The target is the Arm DNA-binding domain-containing protein of Xanthomonas cassavae.

Target sequence: MGLITDAKARSLSPGGQAVPHGVITGLTLHPSPSQKGQGKWVLRYVSPATGKRRNAGLGAYPEVGIALAGKLAREMREQIAGGQDPLEVKAADHAKPKTPTFQEAAELLHAELRKL

Starting minibinder sequence: SERERERKEFEEALKELSKLLKKIGRKAESKKAKRLVKILRKIVKDYYKEMRKNPNFDFRKHKKHVKKVIRILEQ

Backbone model:
């Protein structure tokens, strides 16, 4: 049983070394650089598309607790096993800006003008 | 010089787009179309600012983008 406890997670020094989740291989908690008791969950994996090592952020501790981080990491491992790179999906979602780009705005305007 | 020619061509493309956007803006009836016109006109204004501030501004690259937008709007 190597699962990290909340006591351990809260005790990490700000800016200190990342520690393993303990159950999910490649999942670590990186302490906040400034706030004790806070950190970031990171899953290290190998991209099935490129073969390169990558790191995916799974959210902040304690908002994403120990159990939830494990669940999210397991789900991401399933995507990887299926041949999908989670950062490719995540980047596509974040690449959709609320404000359209130059070309997108033009395309949206053209489509709007064609209505009726 | 070649750079001066490129700058003038880019400026002409921006003027063309600005005129087109003014024409579209006067005819646009929907709030969505009017908002999109405002977004595009702001981008044109930002191009004018950027070309003045950046001595390495790539006139040819951005002229291609402006021309493509004009073609899209004139379809």

All structures and binding outcomes here are computed predictions, and none has been measured.

## Variant 1: L36N

With L36N, predicted affinity for the target decreases. Leu36, on the binder's second helix, rests against target Ala105, Leu108 and Leu109, while the asparagine variant has no reliably modelled position on the target. A small polar amide probably covers this nonpolar patch poorly. The starting design remains the parent, the best design so far and the base for the next edit.

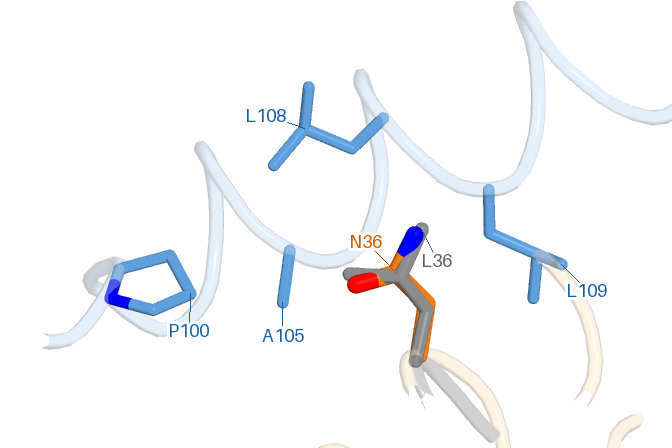
L36N beside target Pro100, Ala105, Leu108 and Leu109, with the old side chain gray, the new one orange and the target's residues blue. In every panel, a dashed line is a polar contact in that particular model; the description keeps to bonds found in a majority of the models.

## Variant 2: L36A

If L36A is engineered into the binder, it is expected to be a looser partner. No dependable complex emerges. Alanine is nonpolar but lacks leucine's reach toward target Leu108 and Leu109, which suggests that size matters here. The parent keeps Leu36.

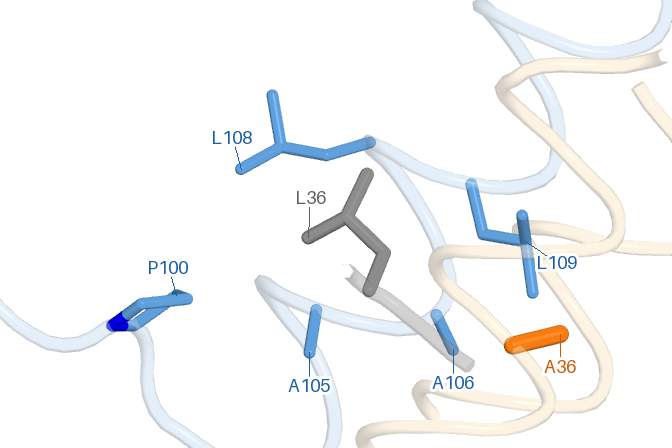
L36A laid onto the parent's pose, near target Ala105, Leu108 and Leu109.

## Variant 3: Y47F/H62F

For Y47F/H62F, predicted binding stays about the same. Binder Tyr47, on helix 2, lies against target Phe102, while His62, on helix 3, has no lasting target contact. Phenylalanine preserves the ring at position 47, but the variant's placement is uncertain, so contacts cannot explain the tie. The parent is unchanged.

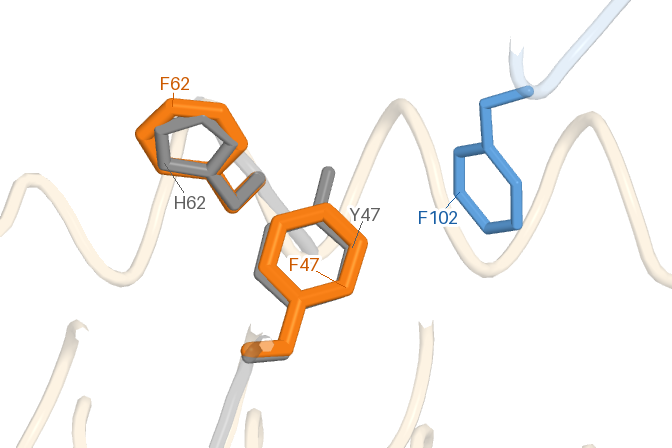
Y47F/H62F laid onto the parent's pose, with target Phe102.

## Variant 4: L21R/L73V

Should the binder carry L21R/L73V, its affinity is predicted to fall. Its Leu21, on helix 1, grazes target Leu109, and its Leu73, on helix 3, meets target Ala106 and Leu109. The variant cannot be placed reliably. Either a charge near this hydrophobic patch or a shorter side chain against it could be responsible. Both edits are dropped.

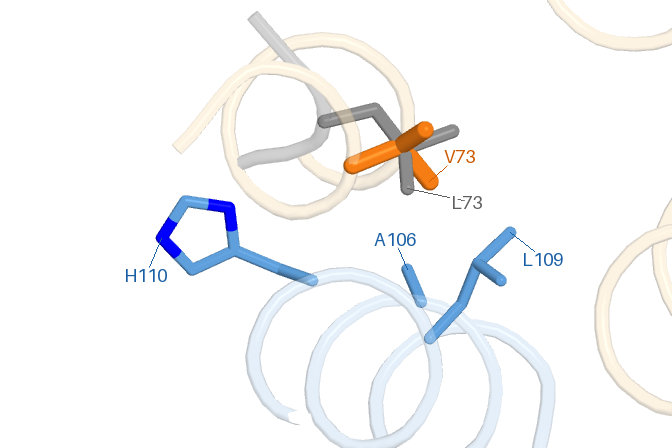
L73V laid onto the parent's pose, near target Ala106, Leu109 and His110.

## Variant 5: V44M/Y47F/K68R

Computed affinity following V44M/Y47F/K68R turns out higher. On binder helix 2, Val44 has no regular partner, whereas the longer, flexible Met44 reaches target Phe102. Binder Phe47 stays against that same ring. On helix 3, Arg68 retains lysine's hydrogen bond and packing with target Gln103. Elsewhere, binder Leu40 loses touch with target Leu109.

Fuller burial of target Phe102 is a plausible reason for the gain, though this variant does not separate the edits. All three pass into the new parent.

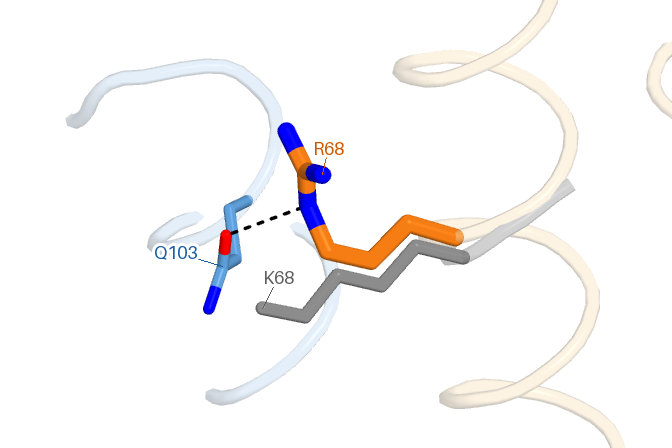
K68R beside target Gln103.

## Variant 6: L36H

With L36H introduced, modelled affinity falls. Binder Leu36 covers target Ala105, Leu108 and Leu109, but with histidine the binding arrangement becomes uncertain. In this parent, a flat, more polar ring seems a poorer match for that surface. The edit is set aside.

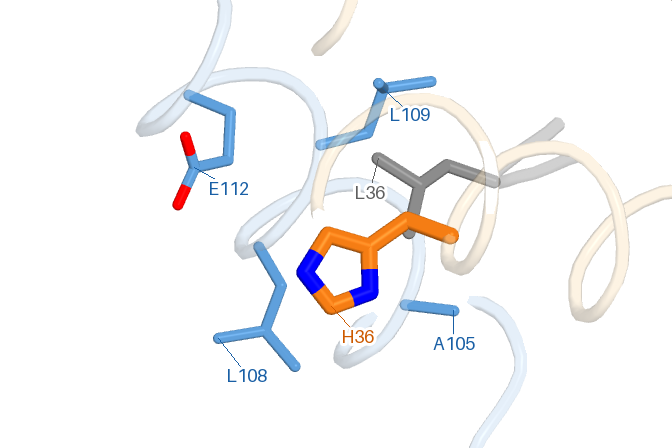
L36H with target Ala105, Leu108, Leu109 and Glu112.

## Variant 7: L40Y

In the case of L40Y, predicted affinity decreases sharply. Leu40, on binder helix 2, nestles among target Phe102, Ala105 and Ala106, and the variant yields no trustworthy complex. The site probably lacks room for tyrosine's ring and a partner for its hydroxyl. Leu40 stays.

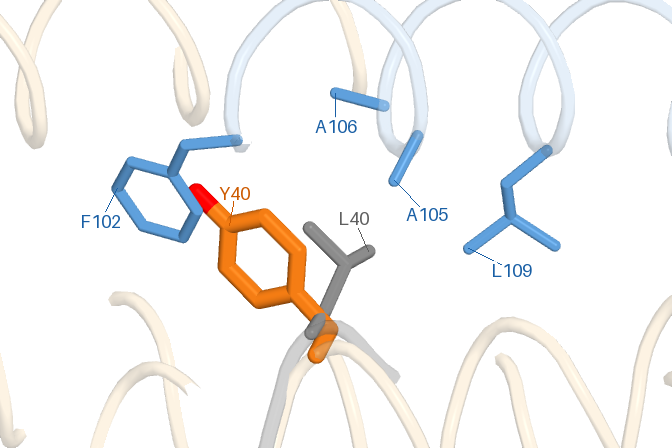
L40Y laid onto the parent's pose, among target Phe102, Ala105, Ala106 and Leu109.

## Variant 8: I43V/K61A

If I43V/K61A is built in, the binder is predicted to become a tighter partner. On helix 2, Val43 keeps isoleucine's contact with target Phe102 and also meets target Glu63. On helix 3, Lys61 has no consistent contact, while Ala61 brushes target Arg10.

Binder Phe47 now reaches target Pro62, and binder Glu50 lies against target Gly65 and hydrogen-bonds to the backbone of target Ile66. Binder Val66 eases away from target Phe102. The smaller side chains may let the binder settle toward the target's Pro62 loop, and removing lysine may relieve repulsion from target Arg10. The edits are carried forward together.

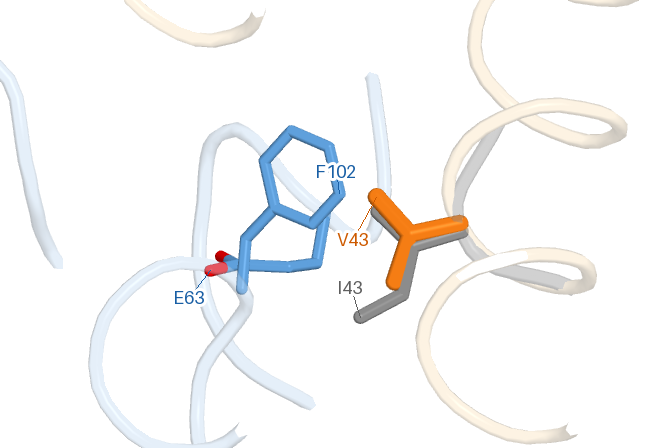
I43V near target Glu63 and Phe102, with the old binder laid onto the new pose.

## Variant 9: M44V

For M44V, predicted binding goes down steeply. Binder Met44 touches target Phe102, and restoring valine leaves no well-defined complex. This reversal isolates an edit from variant 5 and shows that the current parent depends on methionine, probably because valine is too short to reach the ring. Met44 is retained.

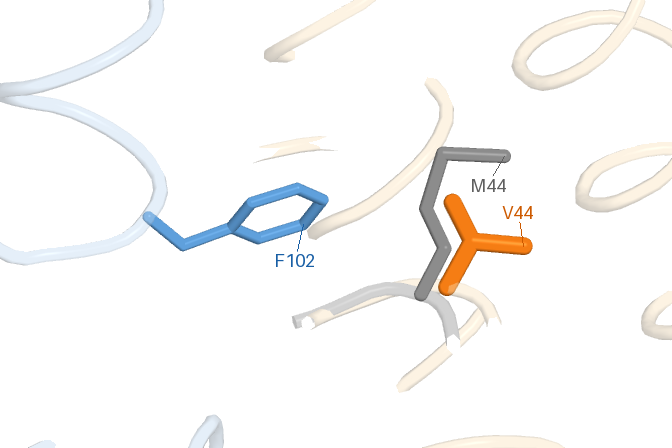
M44V beside target Phe102.

## Variant 10: R35V/L36Y/L40Y

Should the binder carry R35V/L36Y/L40Y, its affinity is expected to fall greatly. On helix 2, Arg35 only skims target Pro100, whereas Leu36 and Leu40 cover the nonpolar face running from target Phe102 to Leu109. The variant has no credible placement. Crowding by the tyrosines is likely, given how L40Y fares alone, but each edit's share is unknown. None is kept.

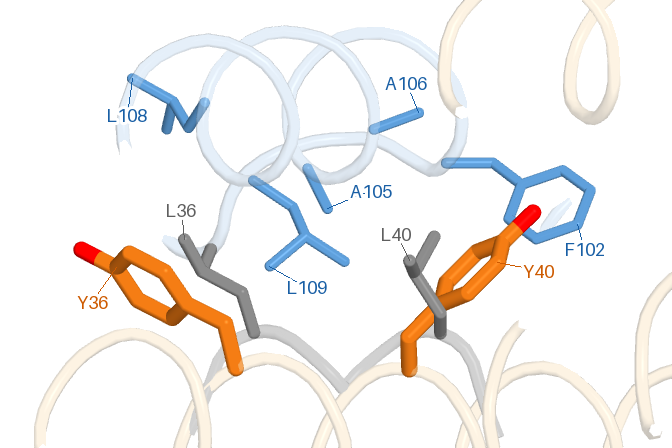
L36Y/L40Y laid onto the parent's pose, with target Phe102, Ala105, Ala106, Leu108 and Leu109.

## Variant 11: R35D/H65Q

Predicted affinity after R35D/H65Q comes out lower. Binder Asp35 lacks arginine's glancing contact with target Pro100. On helix 3, His65 leans on target Pro62, while Gln65 meets target Phe102 instead.

Binder Val66 regains target Phe102, but binder Val43, Phe47 and Glu50 lose their packing with target Glu63, Pro62 and Gly65, respectively. Loosening along that loop may outweigh the recovered contact. The parent stands.

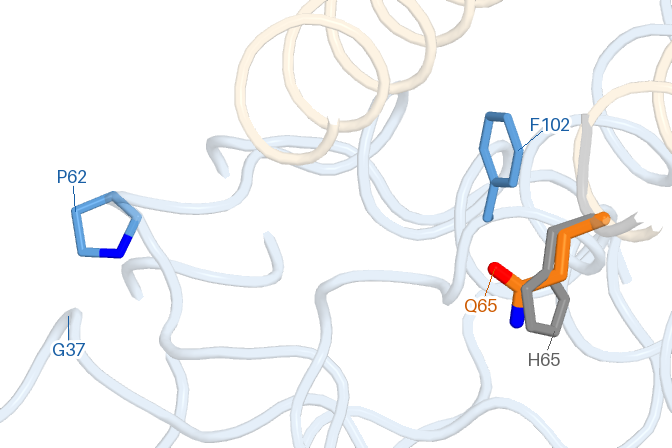
H65Q with target Gly37, Pro62 and Phe102.

## Variant 12: I39F/F57K/R68N

With I39F/F57K/R68N introduced, computed affinity falls. On binder helix 2, Phe39 adds target Ala105 to isoleucine's contact with target Pro100. In the binder's loop, Lys57 loses phenylalanine's faint contact with target Asp6. Binder Asn68 still hydrogen-bonds to target Gln103, without arginine's packing.

The binder also shifts, parting its Leu40, Val43 and Phe47 from target Ala106, Glu63 and Pro62, respectively. The local gain apparently fails to repay these losses, and the edits are discarded.

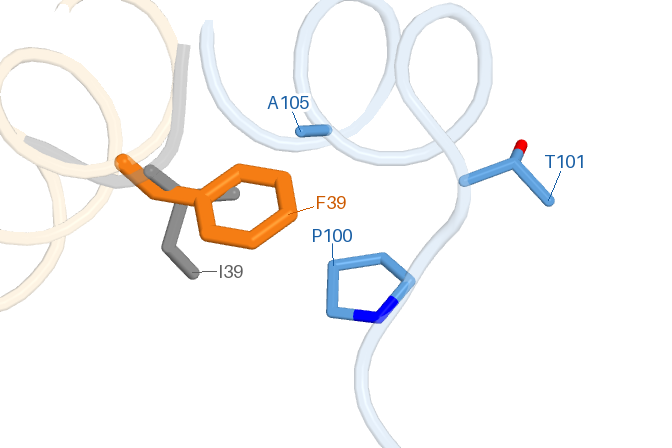
I39F near target Pro100, Thr101 and Ala105.

## Variant 13: V43R

With V43R, affinity is predicted to decrease. Binder Val43 touches target Glu63 and Phe102. Arginine keeps only the latter and adds a hydrogen bond to the backbone of target Pro100. Meanwhile, binder Phe47 leaves target Pro62, and binder Glu50 loses target Gly65 and its bond to the Ile66 backbone. Accommodating the long side chain seems to cost more than the new bond returns. Val43 stays.

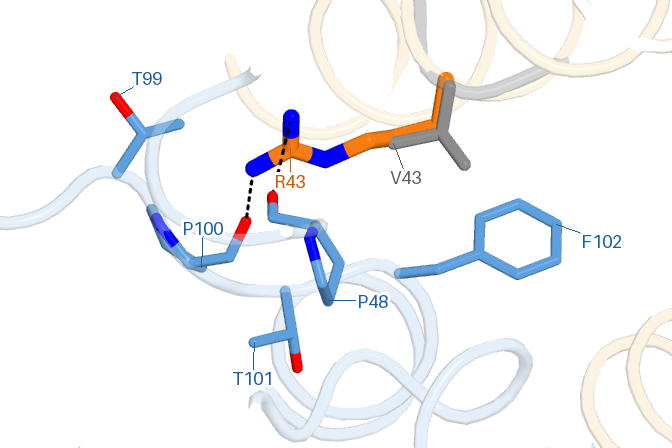
V43R near target Pro100, Thr101 and Phe102, with the old binder laid onto the new pose.

## Variant 14: V69T

If V69T is engineered in, the binder is expected to be a far looser partner. Its Val69, on helix 3, sits against target Phe102 and Ala106, and the variant has no dependable bound arrangement. Threonine is nearly valine's shape, with a hydroxyl replacing a methyl, so the likely penalty is burying a polar group among nonpolar neighbours. The parent keeps Val69.

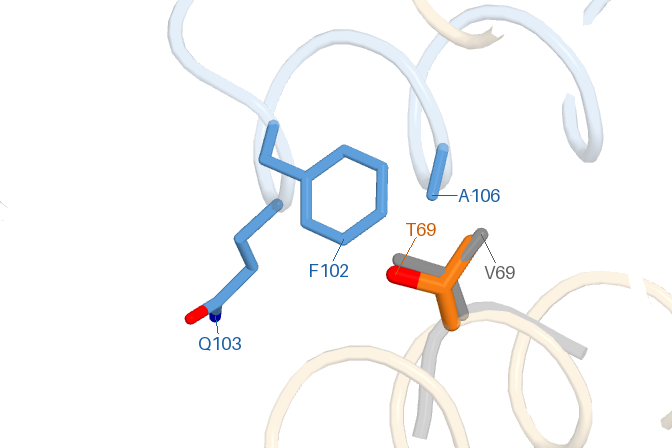
V69T beside target Phe102, Gln103 and Ala106.

## Variant 15: R52K

For R52K, predicted binding goes up. Neither arginine nor lysine at this position on binder helix 2 makes a persistent target contact, and both are positively charged. The contacts do not explain the gain. Lys52 becomes part of the parent.

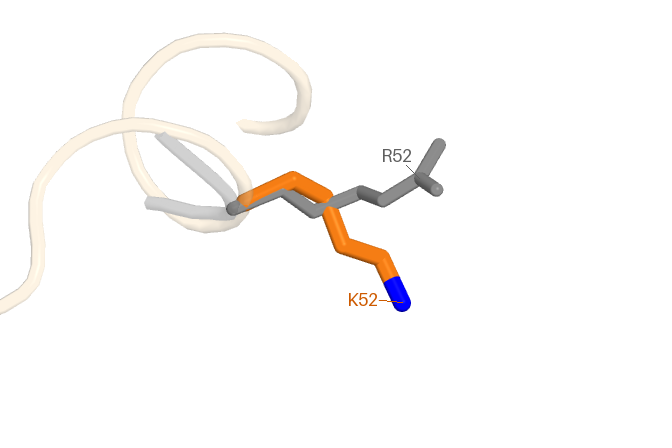
R52K, with no target residue close enough to be drawn.

## Variant 16: H65Q/R68H

Should the binder carry H65Q/R68H, its modelled affinity falls. In this parent, His65 touches target Pro62 and Phe102, and glutamine keeps only the latter. Binder His68 stays against target Gln103 but lacks arginine's hydrogen bond.

As in variant 11, binder Val66 gains target Phe102 while packing with target Pro62, Glu63 and Gly65 is lost. The repetition points to the shared H65Q, although neither variant tests it alone. The parent is unchanged.

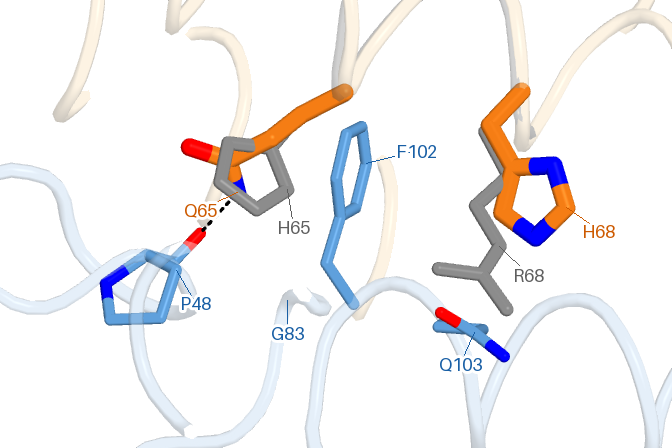
H65Q/R68H near target Phe102 and Gln103, with the old binder laid onto the new pose.

## Variant 17: D46N

Predicted affinity following D46N turns out higher. Asp46, on binder helix 2, only grazes target Glu63 and Leu68. Asparagine hydrogen-bonds to the backbone of that glutamate and settles against the leucine. Its amide can donate a hydrogen bond, which a charged aspartate cannot, and it probably also removes repulsion from target Glu63. This variant becomes the parent.

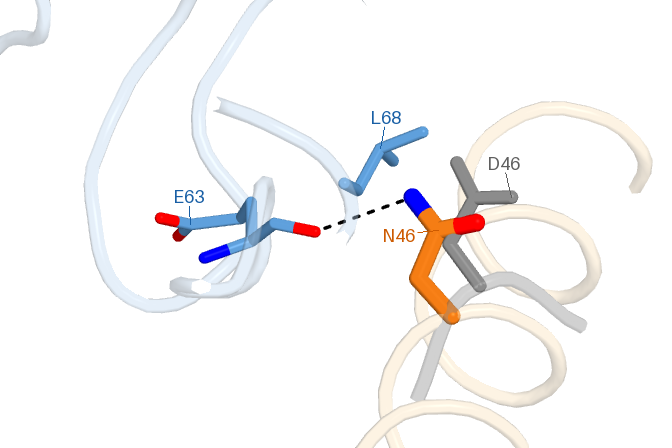
D46N with target Glu63 and Leu68.

## Variant 18: S30K/V66F/I72D

With S30K/V66F/I72D introduced, computed affinity falls a long way. In the parent, loop residue Ser30 hydrogen-bonds to target Glu112. On helix 3, Val66 lightly touches target Phe102, and Ile72 spans target Gln103, Ala106 and Glu107. The variant cannot be positioned with confidence.

Aspartate would replace a nonpolar contact with a like charge near target Glu107, and phenylalanine may crowd the interface, but no single cause is established. All three edits are dropped.

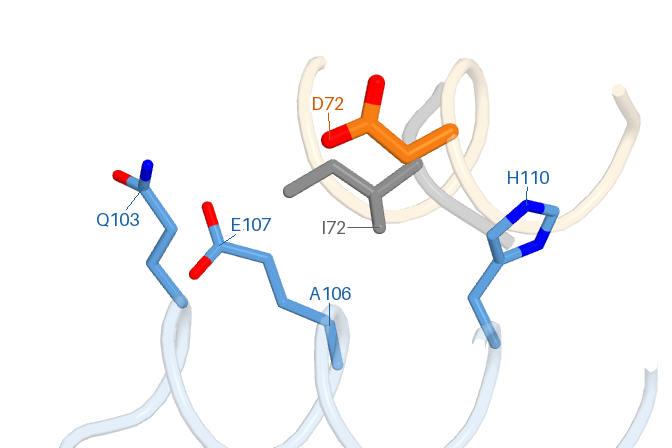
I72D laid onto the parent's pose, near target Gln103, Ala106, Glu107 and His110.

## Variant 19: L36H/N56S

In the case of L36H/N56S, affinity is predicted to increase. Binder His36 keeps leucine's contacts with target Leu108 and Leu109 but gives up target Ala105, which binder Ile39 picks up. In the binder's loop, Asn56 merely brushes target Thr5 and Asp6, whereas Ser56 lies against the threonine and hydrogen-bonds to the aspartate's backbone. Binder Ser30 loses its bond to target Glu112.

L36H alone lowers predicted affinity in variant 6. Serine may outweigh that cost here, or the intervening edits may make histidine acceptable. Both edits are kept.

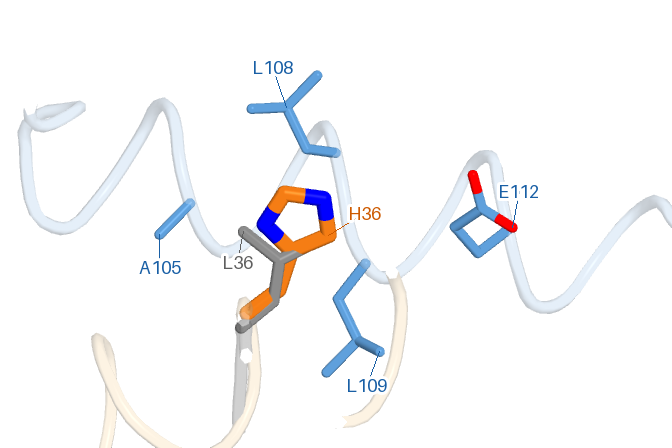
L36H beside target Ala105, Leu108, Leu109 and Glu112.

## The resulting design

Variant 19 is the overall best, carrying L36H/I43V/V44M/D46N/Y47F/R52K/N56S/K61A/K68R. It is predicted to bind far better than the starting design, and its interface is modelled with confidence.

Final sequence: SERERERKEFEEALKELSKLLKKIGRKAESKKAKRHVKILRKVMKNFYKEMKKNPSFDFRAHKKHVKRVIRILEQ

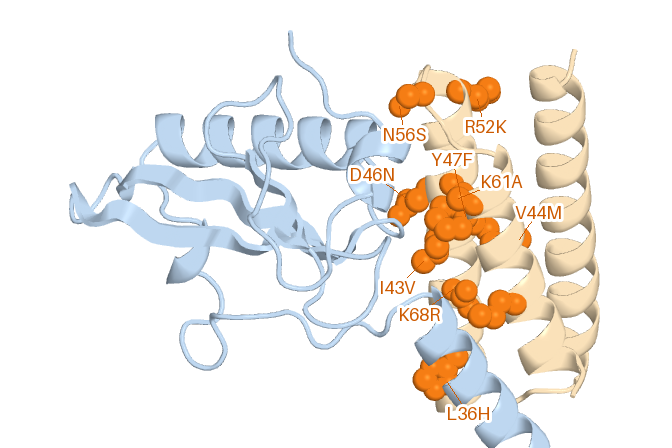
The final complex, with the target pale blue, the binder pale orange and the side chains that differ from the start as orange spheres.

## What this target wants from a binder

The predictions favor a closely fitted nonpolar surface over the target helix bearing Phe102, Ala105, Ala106 and Leu109. Single edits give the clearest support to leucine at binder position 40, the long reach of methionine at 44 and nonpolar valine at 69. Binder Phe47, Ile72 and Leu73 extend this surface. At position 36, leucine beats every replacement tried alone, and histidine succeeds only alongside N56S in a later parent.

Around this core, the favored designs engage the target from Pro62 to Leu68, using a small valine at binder position 43, a neutral hydrogen-bond donor at 46, a backbone-binding glutamate at 50 and histidine at 65. Binder Arg68 offers both packing and a hydrogen bond to target Gln103. Near the target's N-terminus, the binder's small Ser56 and Ala61 accompany a salt bridge from its Asp58 to target Arg10.

The predictions argue against tyrosine at binder position 40, a hydroxyl at 69, short side chains at 36 or 44, and arginine at 43. Less directly, they discourage new charges at 21 or 72 and glutamine at 65. They also disfavor edits that gain a local contact while loosening the binder's hold on the target's Pro62 loop.